# Fitting a nanobody to a DUF2007 domain

A protein surface that mixes hydrocarbon side chains with amides and acids sets a binder two tasks. It must shield the nonpolar groups from water, and it must offer a partner to any polar group it buries along the way. The target here, a DUF2007 domain-containing protein from Thermotogaceae, presents such a surface across its helices and the neighboring strand and loops.

Target sequence: MWKILFEQIDFTTANLIKALLEDNGVEVVIKSAKEFDPVIFGQGGMVQILVKEEDFEKAQQLLKEAQADEQNSSL

Starting nanobody sequence: QVQLVESGGGLVQAGDSLRLSCAASGRTSSILIMGWFRQAPGKERERVASIFSIGGVTDYADSVKGRFTISRDNAKRTLYLQMNTLKPEDTAVYYCAANTWDGAAYWGQGTQVTVSS

A model of the two together, with the target as the first chain:
């Protein structure tokens, strides 16, 4: 089963997250906003990120660790 | 739980500059993505700019590219939007938003920016 990791983020950031997760063995799907609901989705370029349910916690941990590494490097 | 509070909005003339601030509190170490959104009356909310904490990569809507700059001060836990060369079409309520690494989204209350001719 596919699970939503991020509900609505910009496409540029989504591709960076996808690259990071896939480099670590997590399969990622990016879904565009629904085309038939202009009241909810008037913002072009917003996407969802999905991962497999079994990878959900691993994906979150990978992002948490990558952010922590950035903090240490910025010292 | 993350709290976001915007400030710095106001009434300015076309061509002016304005700097918005967004103070973050709570579990701010969990914030992975921050951004500015805006909503004009009768229009959908649109993304203005975003910053990804990993690598510090920024992205801008085409309508503001070259005029607006997003930045962070991690020590102050504050996000900024420097808005230069303001136009009447920039008039909107501006919202600060954040995503944490677990995918949760948080929004501020908004700050009004009005640009008159």
């Amino acid at each position: 089963m596919w699970k939503i990791l991020f509900e609505q983020i910009d496409f540029t950031t989504a591709n960076l997250i996808k690259a990071l997760l896939e480099d670590n063995g997590v399969e990622v799907v990016i879904k565009s906003a629904k085309e038939f609901d202009p009241v909810i989705f008037g913002q072009g370029g917003m996407v969802q990120i999905l991962v497999k349910e079994e990878d959900f916690e691993k994906a979150q941990q990978l992002l948490k660790e990558a952010q922590a590494d950035e903090q240490n490097s910025s010292l | 739980q993350v709290q976001l509070v915007e400030s710095g909005g106001g009434l300015v003339q076309a061509g002016d500059s304005l700097r918005l601030s967004c103070a973050a509190s709570g579990r701010t170490s969990s914030i992975l993505i921050m951004g500015w959104f805006r909503q004009a009356p009768g229009k959908e909310r649109e993304r203005v700019a975003s910053i990804f904490s990993i690598g510090g990569v920024t992205d801008y809507a085409d309508s503001v590219k070259g005029r607006f700059t997003i930045s962070r001060d991690n020590a102050k836990r504050t996000l900024y939007l420097q808005m230069n060369t303001l136009k009447p079409e920039d008039t909107a309520v501006y919202y600060c938003a954040a995503n944490t690494w677990d995918g949760a989204a948080y929004w501020g209350q908004g700050t009004q920016v009005t640009v008159s001719s």

All structures and outcomes here are computed predictions, untested by experiment. Residues are numbered sequentially along each chain, without an antibody numbering scheme. Each design makes replacements in the baseline, the best nanobody so far, and target residues are always labeled as such.

Design 1. S29R in CDR1 and D102Y in CDR3 replace residues that make backbone hydrogen bonds to target Q67 and Q60, respectively. With both, the binder likely ranks alongside the baseline, which stays in place. The two bonds persist, probably because a bond made through the backbone depends little on the side chain.

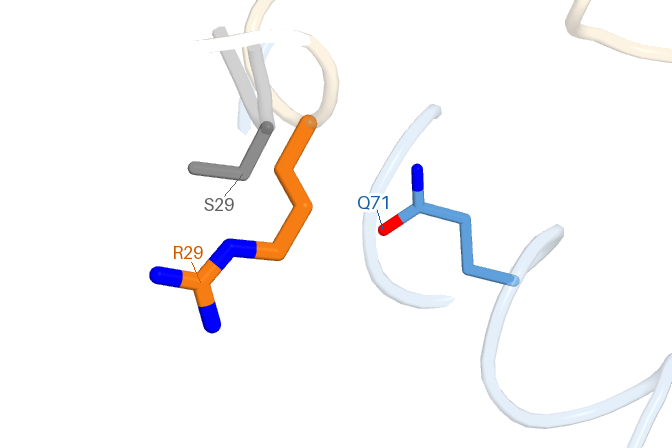
S29R is shown near target Q71, with the old side chain gray, the new one orange and target residues blue. Here and below, any dashes link polar atoms that lie close in one sampled model; a bond that most other predictions lack is treated as absent in the text.

Design 2. I54R replaces a CDR2 isoleucine resting against target L20 and A66, and W101V replaces a CDR3 tryptophan lying across target Q60, L63 and K64. The pair is predicted to weaken binding greatly. No reliable bound arrangement emerges, so new contacts cannot be read. A charge beside nonpolar residues could be costly, as could the loss of a broad ring.

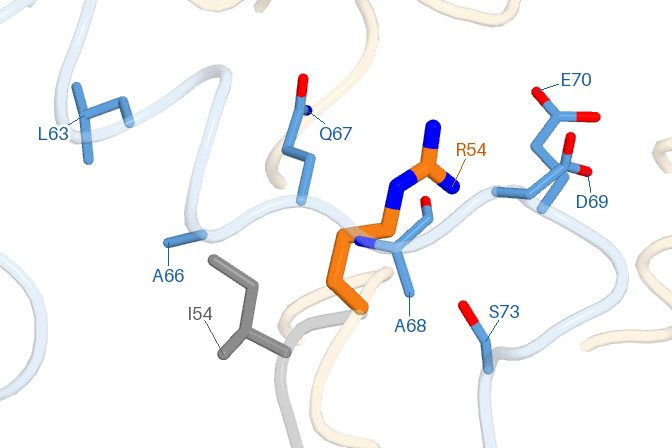
I54R is shown with target residues including L63, A66, Q67 and E70.

Design 3. F52L and I54V trim two CDR2 side chains, the first touching target T13, L16 and I17, the second target L20 and A66. In the prediction, the binder appears to bind much less tightly, and its placement is uncertain. Both replacements remain hydrophobic, which suggests that size and shape also matter here.

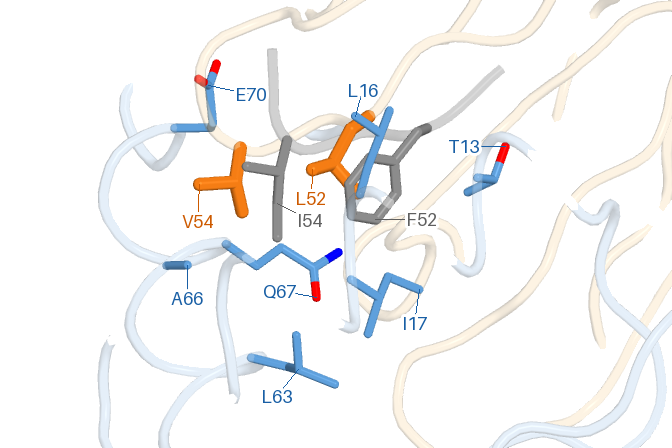
F52L and I54V are shown with target residues including T13, L16, I17 and A66.

Design 4. S29D puts an acid where the backbone bonds to target Q67, and S53A changes a CDR2 serine that only grazes target Q67 and E70. This binder likely ranks level with the baseline and is not carried forward. D29 keeps the bond and A53 still brushes target E70, so neither serine hydroxyl seems essential.

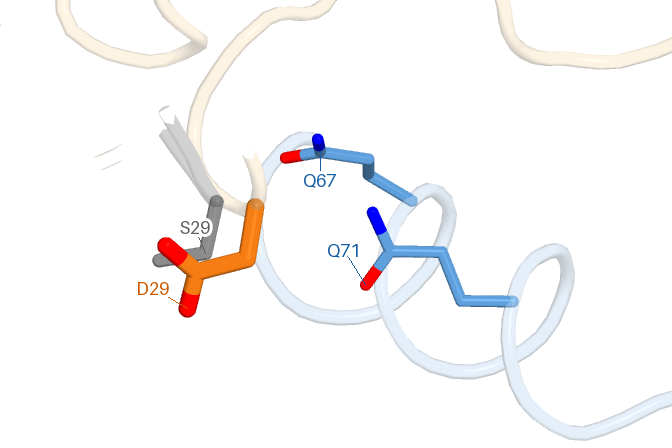
S29D is shown with target Q67 and Q71.

Design 5. F52V removes the ring that meets target T13, L16 and I17, while I54R replaces the isoleucine beside target L20 and A66. Together they are expected to weaken binding sharply. The complex is too uncertain to interpret, but lost nonpolar coverage and a poorly accommodated charge are both plausible causes.

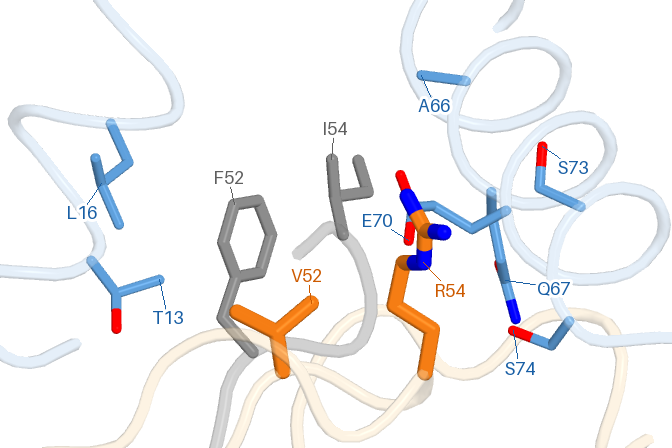
F52V and I54R are laid onto the baseline pose near target T13, L16, A66 and E70.

Design 6. In CDR2, G55S changes a glycine whose backbone bonds to target E70. D59L changes an aspartate that contacts and hydrogen bonds to target T12 while sitting near the like charge of target D10. As modelled, the binder appears to hold far less tightly and has no dependable pose. Any relief from repulsion may be outweighed by losing the bond to target T12 or the flexibility of glycine.

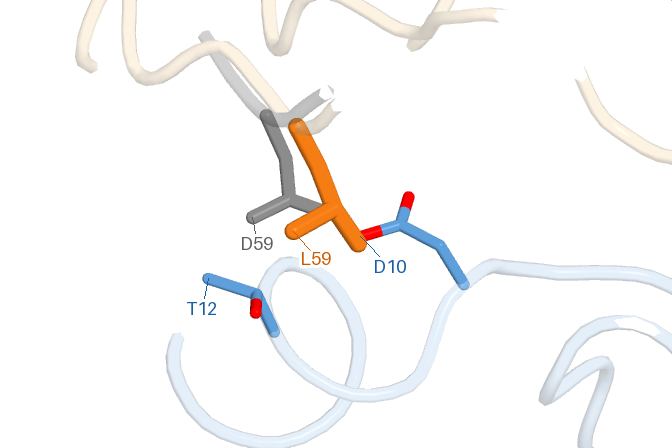
D59L is shown with target D10 and T12.

Design 7. S29D, at the backbone bond to target Q67, accompanies F52Y, which adds a hydroxyl to the ring on target T13, L16 and I17. The binder likely ranks far below the baseline, and its contacts cannot be assigned. Because design 4 tolerates S29D, suspicion falls on F52Y, whose hydroxyl may find neither room nor a partner.

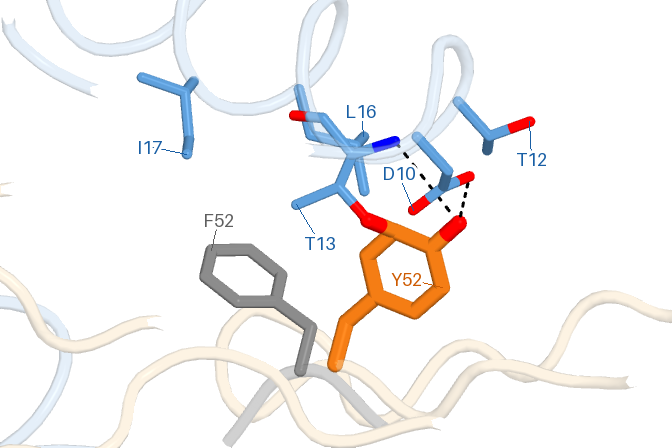
F52Y is shown with target D10, T12, T13, L16 and I17.

Design 8. L32S replaces a CDR1 leucine nestled among target F6, L63 and Q67, and T100Y enlarges a CDR3 residue that skims target F6. These replacements greatly weaken predicted binding and leave no trustworthy pose. Serine may leave nonpolar surface uncovered, or tyrosine may crowd it.

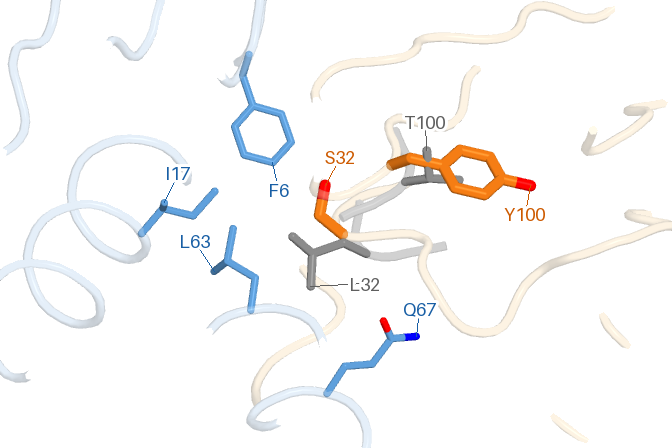
L32S and T100Y are laid onto the baseline pose with target F6, I17, L63 and Q67.

Design 9. D102I changes the residue whose backbone bonds to target Q60, and G103T changes a glycine in slight contact with target L5 and F6. The modelled binder appears to bind much less tightly, with its position unresolved. Two adjacent side chains that branch close to the backbone may distort CDR3.

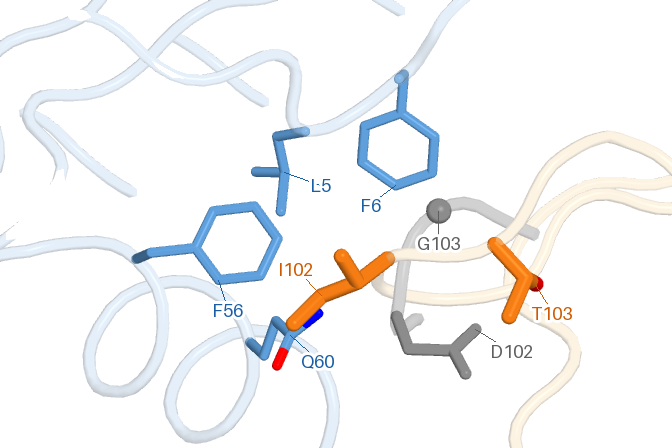
D102I and G103T are laid onto the baseline pose with target L5, F6, F56 and Q60.

Design 10. I33T replaces a CDR1 isoleucine touching target F6, I9 and T13, and I54P replaces the one touching target L20 and A66. With these, the binder likely ranks above the baseline, and both are carried forward. T33 keeps only target T13, and P54 only target A66. Elsewhere, L32 reaches target I17, framework R47 forms a salt bridge with target D10, and N99 bonds to the backbone of target Q8. Hydrogen bonds from I31 to target Q67 and from S50 to target D10 disappear, as does the close approach of D59 to that acid. The binder seems to settle into a better charge arrangement, perhaps helped by a smaller residue at 33 or a stiffer loop at 54.

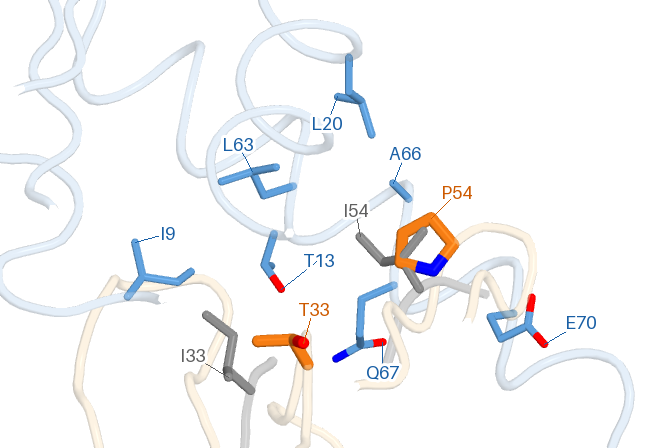
I33T and I54P are shown with target residues including I9, T13, L20 and A66.

Design 11. D102Y revisits the backbone bond to target Q60, while A105L extends a CDR3 alanine that hardly reaches target Q8. The pair is predicted to strengthen binding and joins the baseline. L105 now rests against target Q8 and W101 gains target Q67, though Y102 only brushes target L5 and Q60. Added packing is a plausible reason. The neutral result of design 1 hints that leucine contributes, but neither replacement is tested alone.

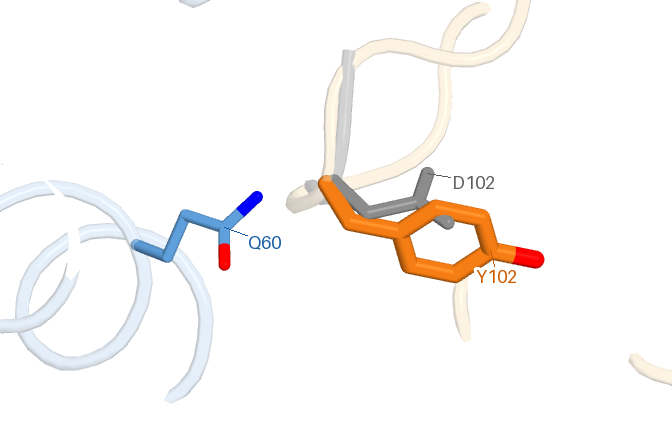
D102Y is shown with target Q60.

Design 12. N99Y replaces a CDR3 asparagine that contacts target F6 and I9 and bonds to the backbone of target Q8. Y102F removes a hydroxyl at the fringe, near target L5 and Q60. In the computed result, the binder appears to bind far less tightly. Y99 keeps target I9 but bonds to the backbone of target D10 instead, and F102 stays peripheral. Both Y99 and L32 lose target F6, and L105 loses target Q8, suggesting that the bulkier residue at 99 displaces its neighbors.

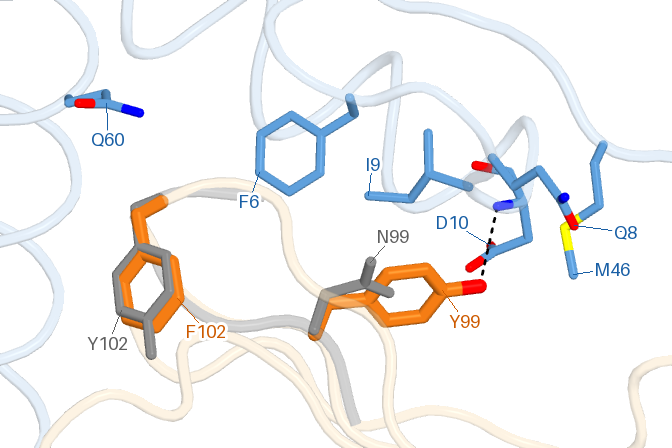
N99Y and Y102F are shown with target residues including F6, Q8, I9, D10 and Q60.

Design 13. L32R replaces the leucine now surrounded by target F6, I17, L63 and Q67, and S50L enlarges a CDR2 serine lightly touching target D10 and T13. The binder likely ranks far beneath the baseline and cannot be placed reliably. Burying arginine among mostly nonpolar residues is probably expensive, although leucine beside an acid could also contribute.

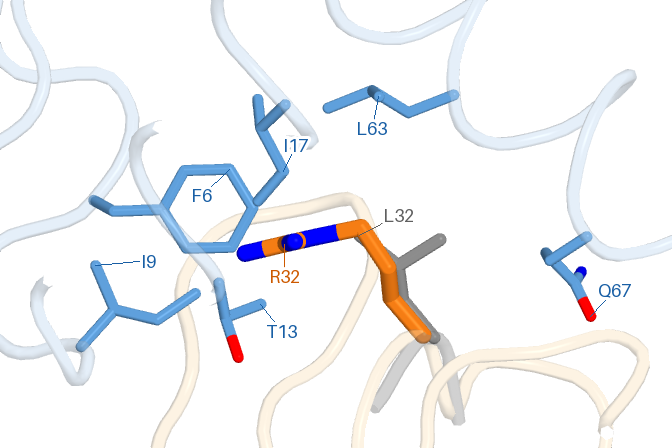
L32R is laid onto the baseline pose near target F6, I17, L63 and Q67.

Design 14. I31M changes a CDR1 residue in marginal contact with target Q67 and Q71, and F52G removes the side chain covering target T13, L16 and I17. The combination is expected to weaken binding severely. No clear binding geometry results, but glycine would plausibly leave a cavity and loosen CDR2.

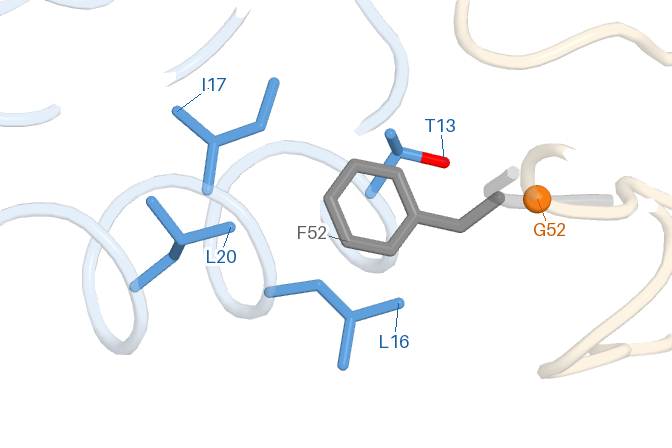
F52G is laid onto the baseline pose with target T13, L16, I17 and L20.

Design 15. L32F enlarges the leucine among target F6, I17, L63 and Q67, while Y102L replaces the ring skirting target L5 and Q60. The binder appears, by prediction, to bind much less tightly. F32 loses target F6 but keeps the other partners, and L102 remains at the edge. Phenylalanine may be the wrong shape for the space leucine fills.

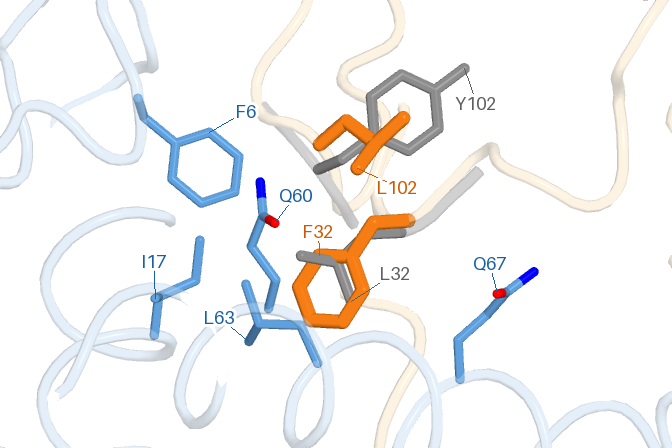
L32F and Y102L are shown with target F6, I17, Q60, L63 and Q67.

Design 16. L32F is now paired with Y102F, starting from the same contacts. This binder likely ranks below the baseline, though less drastically than design 15. Again F32 misses target F6. The two designs differ only at 102, so phenylalanine seems to suit that position better than leucine in this setting. Their equally faint contacts do not explain why.

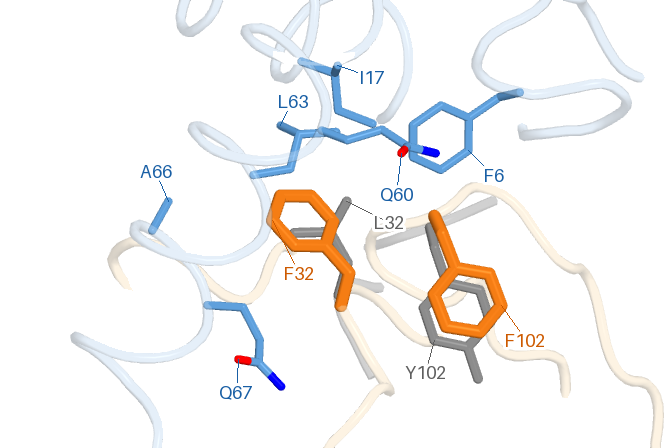
L32F and Y102F are shown with target residues including F6, I17, Q60 and L63.

Design 17. S53Y enlarges the serine grazing target Q67 and E70, and G56L adds a side chain to a CDR2 glycine with no consistent target contact. Together they strengthen predicted binding and enter the baseline. Y53 lies against target Q71, while L56 just reaches target E70. The I31 backbone gains a hydrogen bond to target Q71, and framework R72 gains one to the backbone of target E70. The benefit probably comes from extending the interface along the end of this helix.

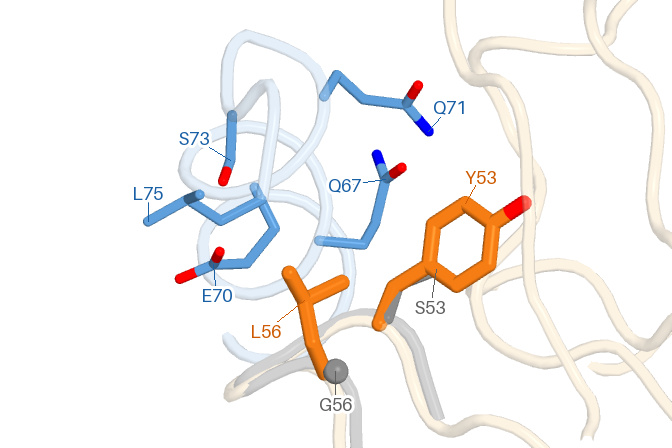
S53Y and G56L are shown with target Q67, E70, Q71, S73 and L75.

Design 18. T28H changes a CDR1 threonine that skims target Q71, and W101I replaces the ring spanning target Q60, L63, K64 and Q67. As modelled, the binder appears to bind less tightly. H28 finds no steady partner, and I101 loses target Q60. The I31 backbone bond shifts from target Q71 to target Q67, and R72 loses its bond to target E70. Isoleucine may cover too little of the helix, though the effect of H28 cannot be separated.

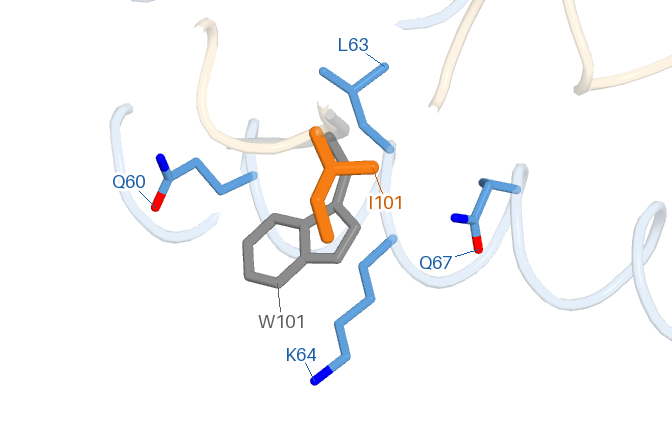
W101I is shown with target Q60, L63, K64 and Q67.

The best nanobody overall is design 17, which carries I33T, S53Y, I54P, G56L, D102Y and A105L. It is predicted to rank far above the starting nanobody, and its interface is modelled with confidence.

Final sequence: QVQLVESGGGLVQAGDSLRLSCAASGRTSSILTMGWFRQAPGKERERVASIFYPGLVTDYADSVKGRFTISRDNAKRTLYLQMNTLKPEDTAVYYCAANTWYGALYWGQGTQVTVSS

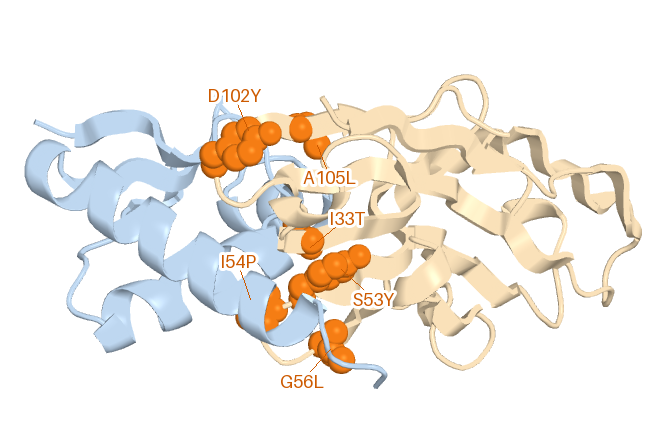
The whole final complex is shown with the target pale blue, the binder pale orange and the side chains that differ from the start as orange spheres.

For this target, the predictions favor a closely fitted nonpolar center: leucine at 32 against target F6, I17 and L63, phenylalanine at 52 against target T13, L16, I17 and L20, and tryptophan at 101 across target Q60, L63, K64 and Q67. Every design that alters one of these fares worse, although always with a second replacement present.

Around that center, they favor matched polar groups, with R47 paired to target D10, and N99 and R72 bonded to the target backbone at Q8 and E70. The predicted gains come in pairs: a small threonine at 33 with a rigid proline at 54, tyrosine at 102 with leucine at 105 against target Q8, and tyrosine at 53 against target Q71 with leucine at 56. Position 29, which bonds through its backbone, seems to accept either charge.

The predictions disfavor designs that put arginine at 32 or 54, resize the side chains at 32, 52 or 101, or put a bulky ring at 99. Replacing the glycines at 55 and 103 also calls for caution, though neither change is tested alone.